The target is the transcriptional regulator WhiB.

Target sequence: MDWRDRGLCLREDPDLFFPIGSVSSGQVVVQTDEAKSVCRRCPVTEQCLAWAVLAGPVEGIWGGTTEGERRAARRRAVRRRTTAGTAA

Starting binder sequence: SRVAKIRKRLAHQQEALRYGKQLAARVRREDPDSPAGKEMLRIMAAMAEFLRAGIAKSERLLAESQ

Backbone model:
Amino acid sequence: MDWRDRGLCLREDPDLFFPIGSVSSGQVVVQTDEAKSVCRRCPVTEQCLAWAVLAGPVEGIWGGTTEGERRAARRRAVRRRTTAGTAA
Amino acid sequence: SRVAKIRKRLAHQQEALRYGKQLAARVRREDPDSPAGKEMLRIMAAMAEFLRAGIAKSERLLAESQ
């Protein structure tokens, strides 16, 4: 309905968002940049990112991010929550 | 090989679907009625549909490669 009709990444070839190979490979880099470009134009990219961050260590490009980028963001958020929770 | 790449993608797609189902179950238990919980469940449904389409494509490609 609203999500299906508005999600540009949801209408693309799903293979685009699942690059296979070394993250330093030229082919993987190009495919990753293309997928991120689609995500930047997507009106629901923030919601897609939220899903990927909360779902866990999922592979693929979601909300304009790679799994490595999401792992770093999750570790940063956990660190901030722990620090804020203790009221240093 | 191409078959190995398709199998690996299929595994990633299946794993993402499993994680999404676990998150949906958690949201239903912990926060089903808030606006954020309702929105997350809608996101879950859309993502699951996308992943099932990718899984079906990967399975078809593997069957064709044999």

All structures and effects on binding described here are computed from a model's assessment of the interface, not measured.

Consider I43V, which trims a methyl group from an isoleucine on the binder's second helix that rests against target W3, Q47 and W51. Predicted affinity is essentially unchanged, so the starting design remains the parent, the best design so far and the one that receives the next edit. Valine reaches the same residues, suggesting that the extra methyl contributes little.

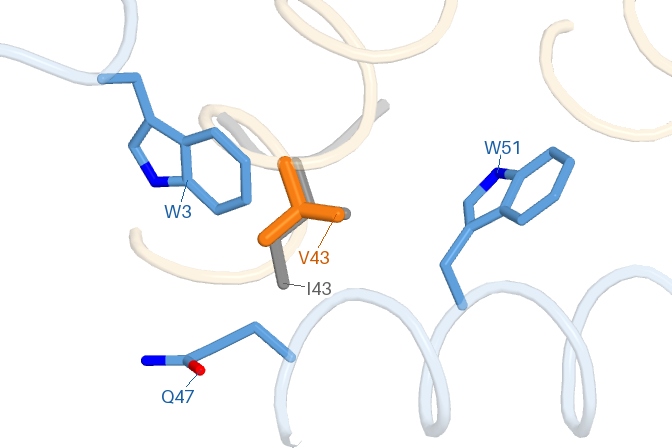
Binder edit I43V, with the old side chain in gray, the new one in orange, and target W3, Q47 and W51 in blue. These views use one predicted model apiece and draw its polar contacts as dashes; a bond that most other predictions lack is treated as absent in the text.

R9E reverses a charge on the first helix, where the arginine lies against target D15, F18 and I20, forms a salt bridge with D15 and hydrogen-bonds to the F18 backbone. This variant is predicted to bind far more loosely than the parent and is dropped. The model cannot place it reliably, so its contacts are unknown, but glutamate cannot donate that hydrogen bond and would probably repel D15.

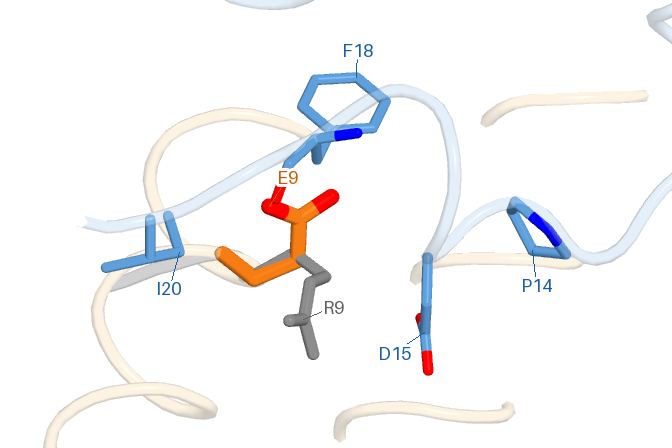
R9E laid onto the parent's pose, with target P14, D15, F18 and I20.

A46S adds a hydroxyl to a second-helix alanine that touches target W3. The binder bearing it performs like the parent in the prediction, and alanine stays. Serine still meets W3, while binder E49 loses contact with target R4 at no evident cost. Either small side chain seems to fit.

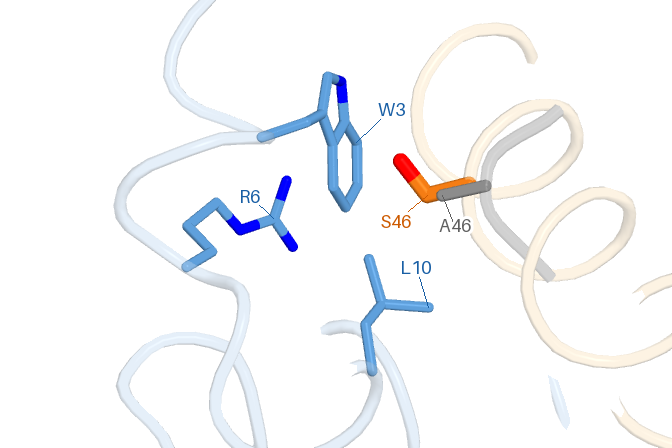
A46S beside target W3, R6 and L10.

Now take E39V, at a second-helix glutamate that leans on target W3 and hydrogen-bonds to it. Computed affinity falls relative to the parent, which keeps its glutamate. No dependable bound arrangement emerges. Valine's side chain cannot accept a hydrogen bond, and its branching is less favorable in a helix; either could contribute.

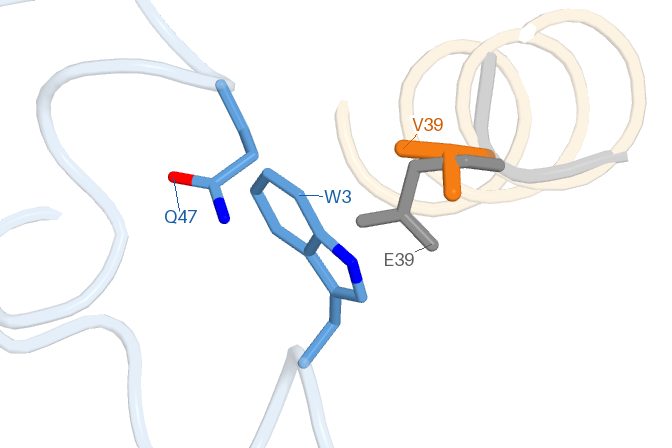
E39V laid onto the parent's pose, with target W3 and Q47.

As for R42F, it puts an aromatic ring a turn further along, where the arginine only grazes target W3. The variant is expected to bind much like the parent and is not kept. The ring does settle against W3, and binder E39 and M40 pick up target Q47 and W51 respectively, while binder I43 loses W51. The exchange apparently brings no net benefit.

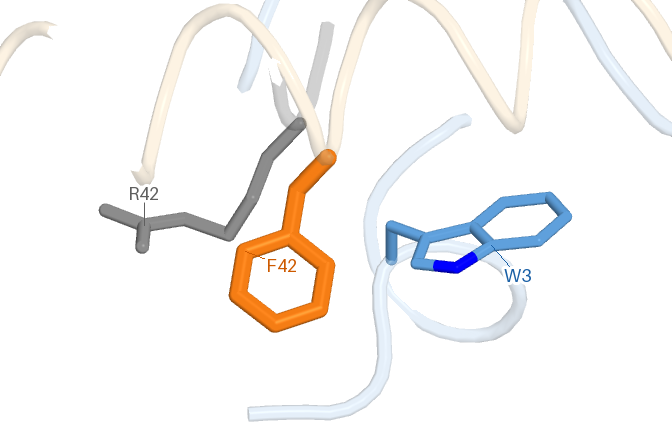
R42F next to target W3.

M47I replaces a flexible second-helix methionine lying against target W51 and W62. The binder bearing it is predicted to outperform the parent and takes its place. Isoleucine touches the same tryptophans, and binder I43 loses its contact with W51, so the contacts alone do not explain the gain. Perhaps the stiffer side chain fills this hydrophobic site while giving up less freedom on binding.

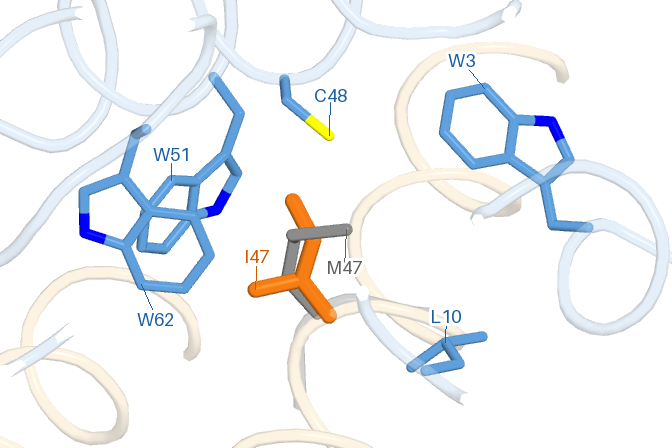
M47I among target W3, L10, C48, W51 and W62.

Consider E49M, which removes a second-helix charge that just brushes target R4. Modelled affinity is neither raised nor lowered appreciably, and the parent stands. Methionine finds no consistent partner on the target, as one might expect of a position at the margin of the interface.

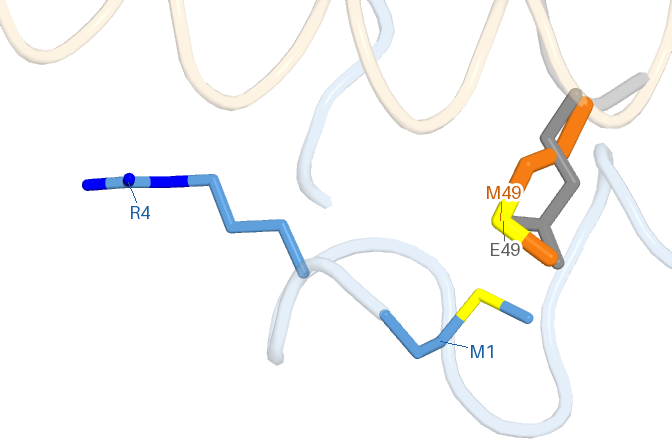
E49M with target M1 and R4.

With A16R, a long, charged side chain replaces a first-helix alanine that sits against target V58. Predicted binding is much looser than the parent's, and the edit is discarded. The model settles on no trustworthy complex. Most likely arginine has too little room here, and its charge would be costly to bury against valine.

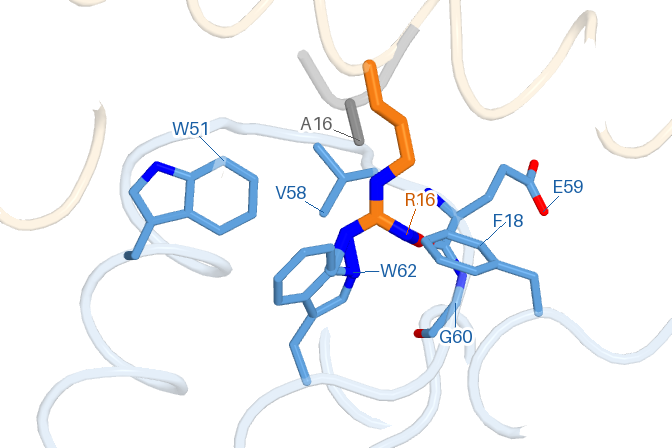
A16R with target F18, W51, V58, E59, G60 and W62.

K57Y changes a lysine late in the second helix that forms salt bridges with target D13 and D15. In the prediction, the binder carrying it falls far short of the parent, so lysine stays. Its placement is too uncertain to read contacts from, but a neutral ring presumably cannot stand in for a positive charge beside these aspartates.

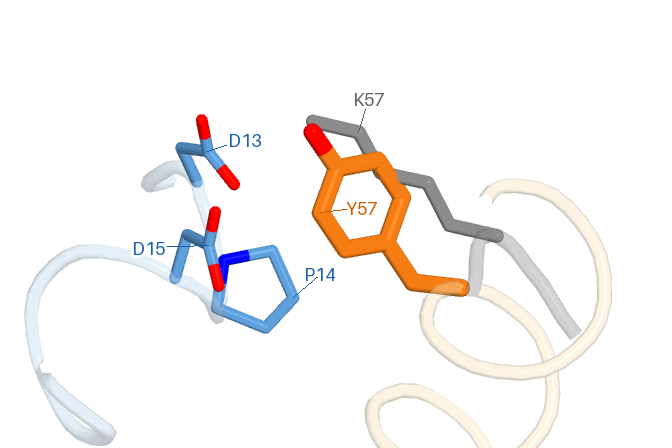
K57Y near target D13, P14 and D15.

Next is M44Q, which swaps a second-helix methionine in contact with target W51 for a polar side chain of similar length. Predicted affinity rises, and this variant, which also carries M47I, becomes the parent. Glutamine only skims W51 in this model, while binder R26 gains a hydrogen bond to the backbone of target L54. The benefit may come from that small readjustment, or from an amide suiting a partly exposed site.

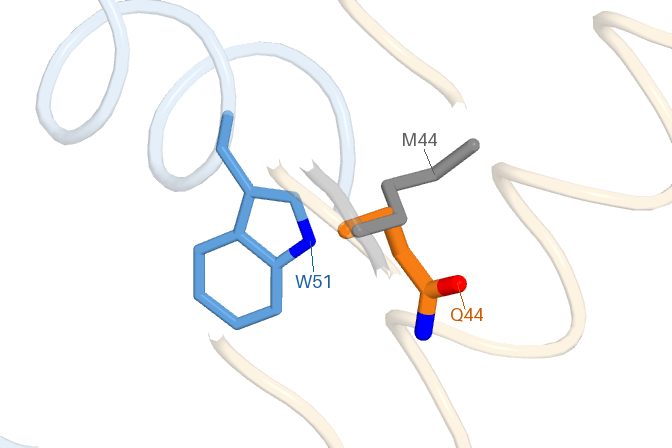
M44Q beside target W51.

M40Y puts a bulky ring one turn earlier, where the methionine nestles against target A50 and W51. The variant is computed to bind far more weakly than the parent and is set aside. Tyrosine holds no stable contact with the target. Binder I47 gains target L10, but binder L23 loses W51 and the hydrogen bond from binder R26 disappears. The rigid ring probably cannot follow methionine's path and disturbs its neighbors.

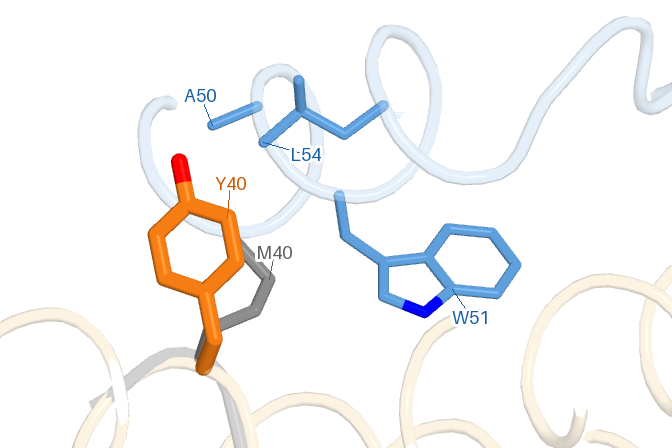
M40Y with target A50, W51 and L54.

A53R lengthens a second-helix alanine that scarcely reaches target P14. The binder bearing it is predicted to surpass the parent, and the edit is carried forward. Arginine lies along P14 and hydrogen-bonds to the backbone of target L10 and E12, while binder Q13 gains a hydrogen bond to target D15. Its length likely lets it satisfy exposed carbonyls where a target helix gives way to a loop.

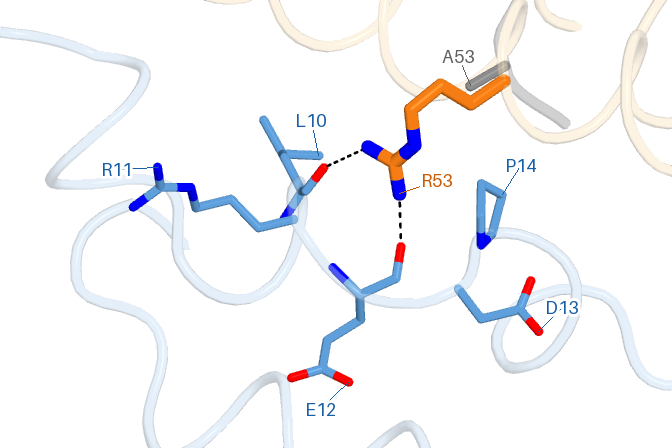
A53R alongside target L10, R11, E12, D13 and P14.

Consider L51V, which shortens a second-helix leucine touching target F18 and W62. Expected affinity is lower than the parent's, so leucine is retained. Valine keeps W62 but misses F18; binder Q13 also loses its bond to target D15, and binder A16 parts from target V58. Leucine's reach seems necessary to span the aromatic residues and may help seat the first helix.

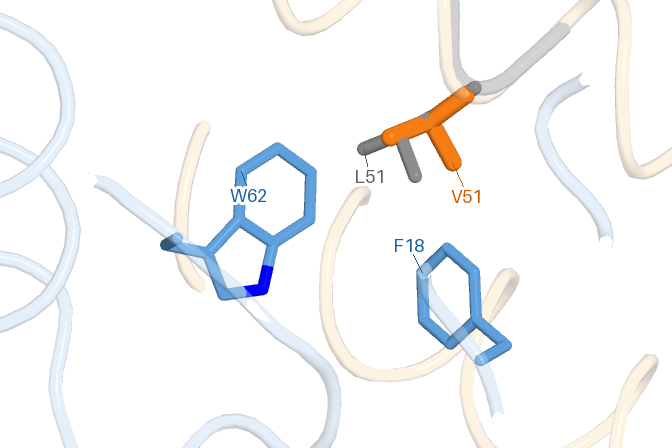
L51V with target F18 and W62.

I43M returns to the binder isoleucine that, in the current parent, contacts target V44, Q47 and C48. The variant is modelled as binding about as tightly as the parent and is not adopted. Methionine keeps Q47 and C48 and trades V44 for target W3. Together with the earlier valine, this suggests a site that accepts hydrophobic side chains of several shapes.

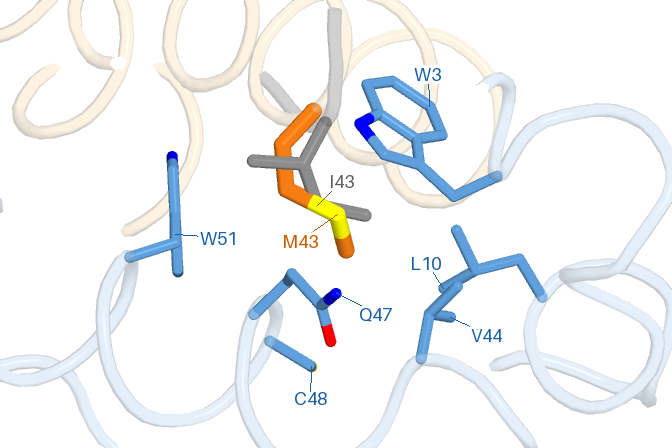
I43M among target W3, L10, V44, Q47, C48 and W51.

L23D places a carboxylate on the first helix, where leucine meets target W51, L54 and A55. The binder bearing it is predicted to underperform the parent by a wide margin and is dropped. Aspartate retains only A55. Binder Y19 gains target G56, but the hydrogen bonds from binder Q13 and R26 go, as does the contact of binder I43 with target V44. A short, charged group is probably a poor cover for this nonpolar patch.

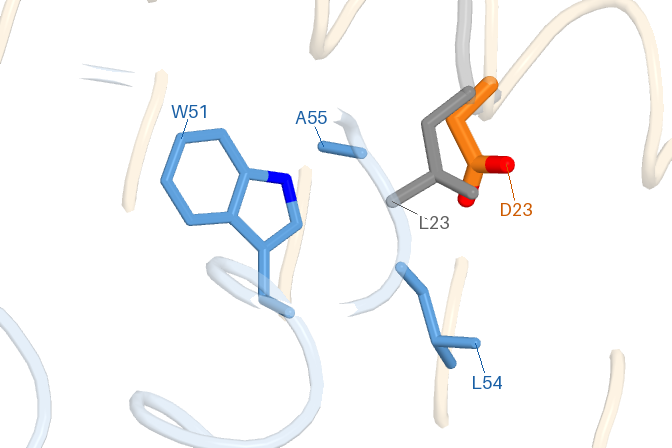
L23D facing target W51, L54 and A55.

Take K8L, at a first-helix lysine that rests on target I20. Computed affinity stays about level, and the parent is unchanged. Leucine touches I20 as well, which suggests that the contact relies on the hydrocarbon part of lysine and has little need of its charge.

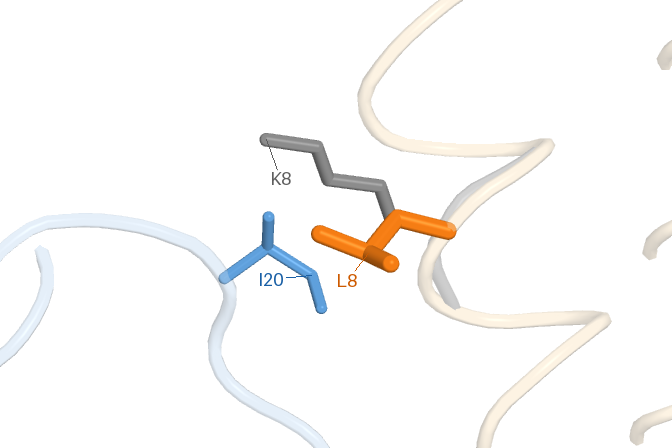
K8L next to target I20.

Y19M removes a first-helix ring lying across target A55, P57 and V58. The variant is predicted to bind much as the parent does, and tyrosine stays. Methionine holds A55 and V58 and exchanges P57 for target G56, so a flexible nonpolar chain appears to cover this stretch about as well.

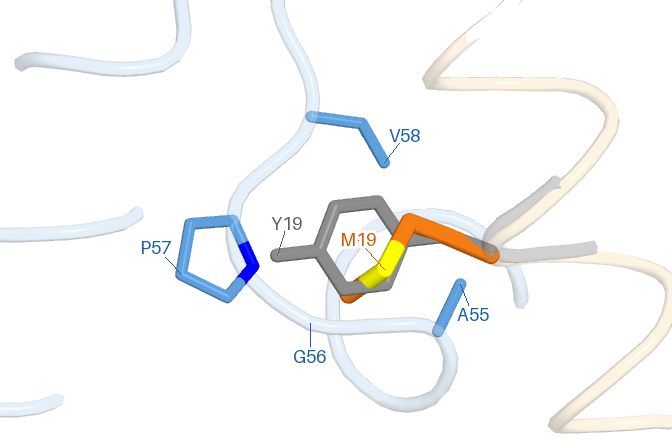
Y19M with target A55, G56, P57 and V58.

The best design overall carries M44Q, M47I and A53R, and its predicted binding is far better than that of the start. Its interface is modelled with confidence, and in that model binder Q44 hydrogen-bonds to target W51.

Final binder sequence: SRVAKIRKRLAHQQEALRYGKQLAARVRREDPDSPAGKEMLRIQAAIAEFLRRGIAKSERLLAESQ

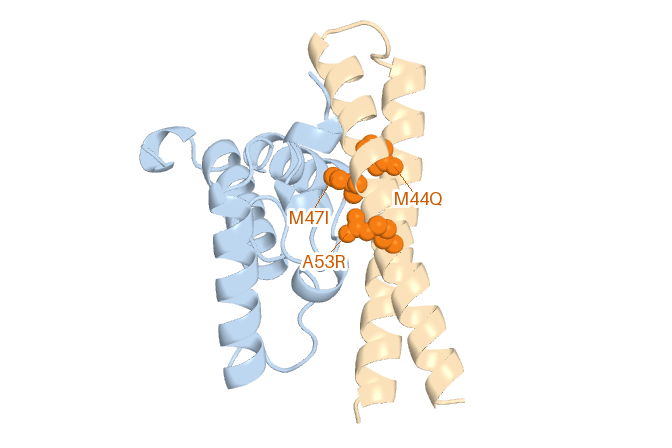
The final complex, with the target in pale blue, the binder in pale orange and the side chains that differ from the start as orange spheres.

Against WhiB, the predictions favor a closely fitted hydrophobic center. Binder I47 and L51 cover the aromatic surface formed by target F18, W51 and W62, with isoleucine preferred to methionine at 47 and leucine to valine at 51. Binder F50 also contacts W62, though no variant tests it. Alongside, the binder does best with a small residue at 16, a hydrophobic one at 23, flexible methionine at 40 and glutamine at 44.

Around that center, the predictions favor positive, hydrogen-bonding side chains: binder R9 and K57 at the acidic loop bearing target D13 and D15, and binder R53 at the nearby backbone. Glutamate is preferred to valine at binder position 39, whereas positions 8, 19, 42, 43, 46 and 49 tolerate the substitutions tried without clear gain. The changes to avoid are removing the positive charge at 9 or 57, placing a large charged residue at 16, an acid at 23 or a bulky ring at 40, and shortening the leucine at 51.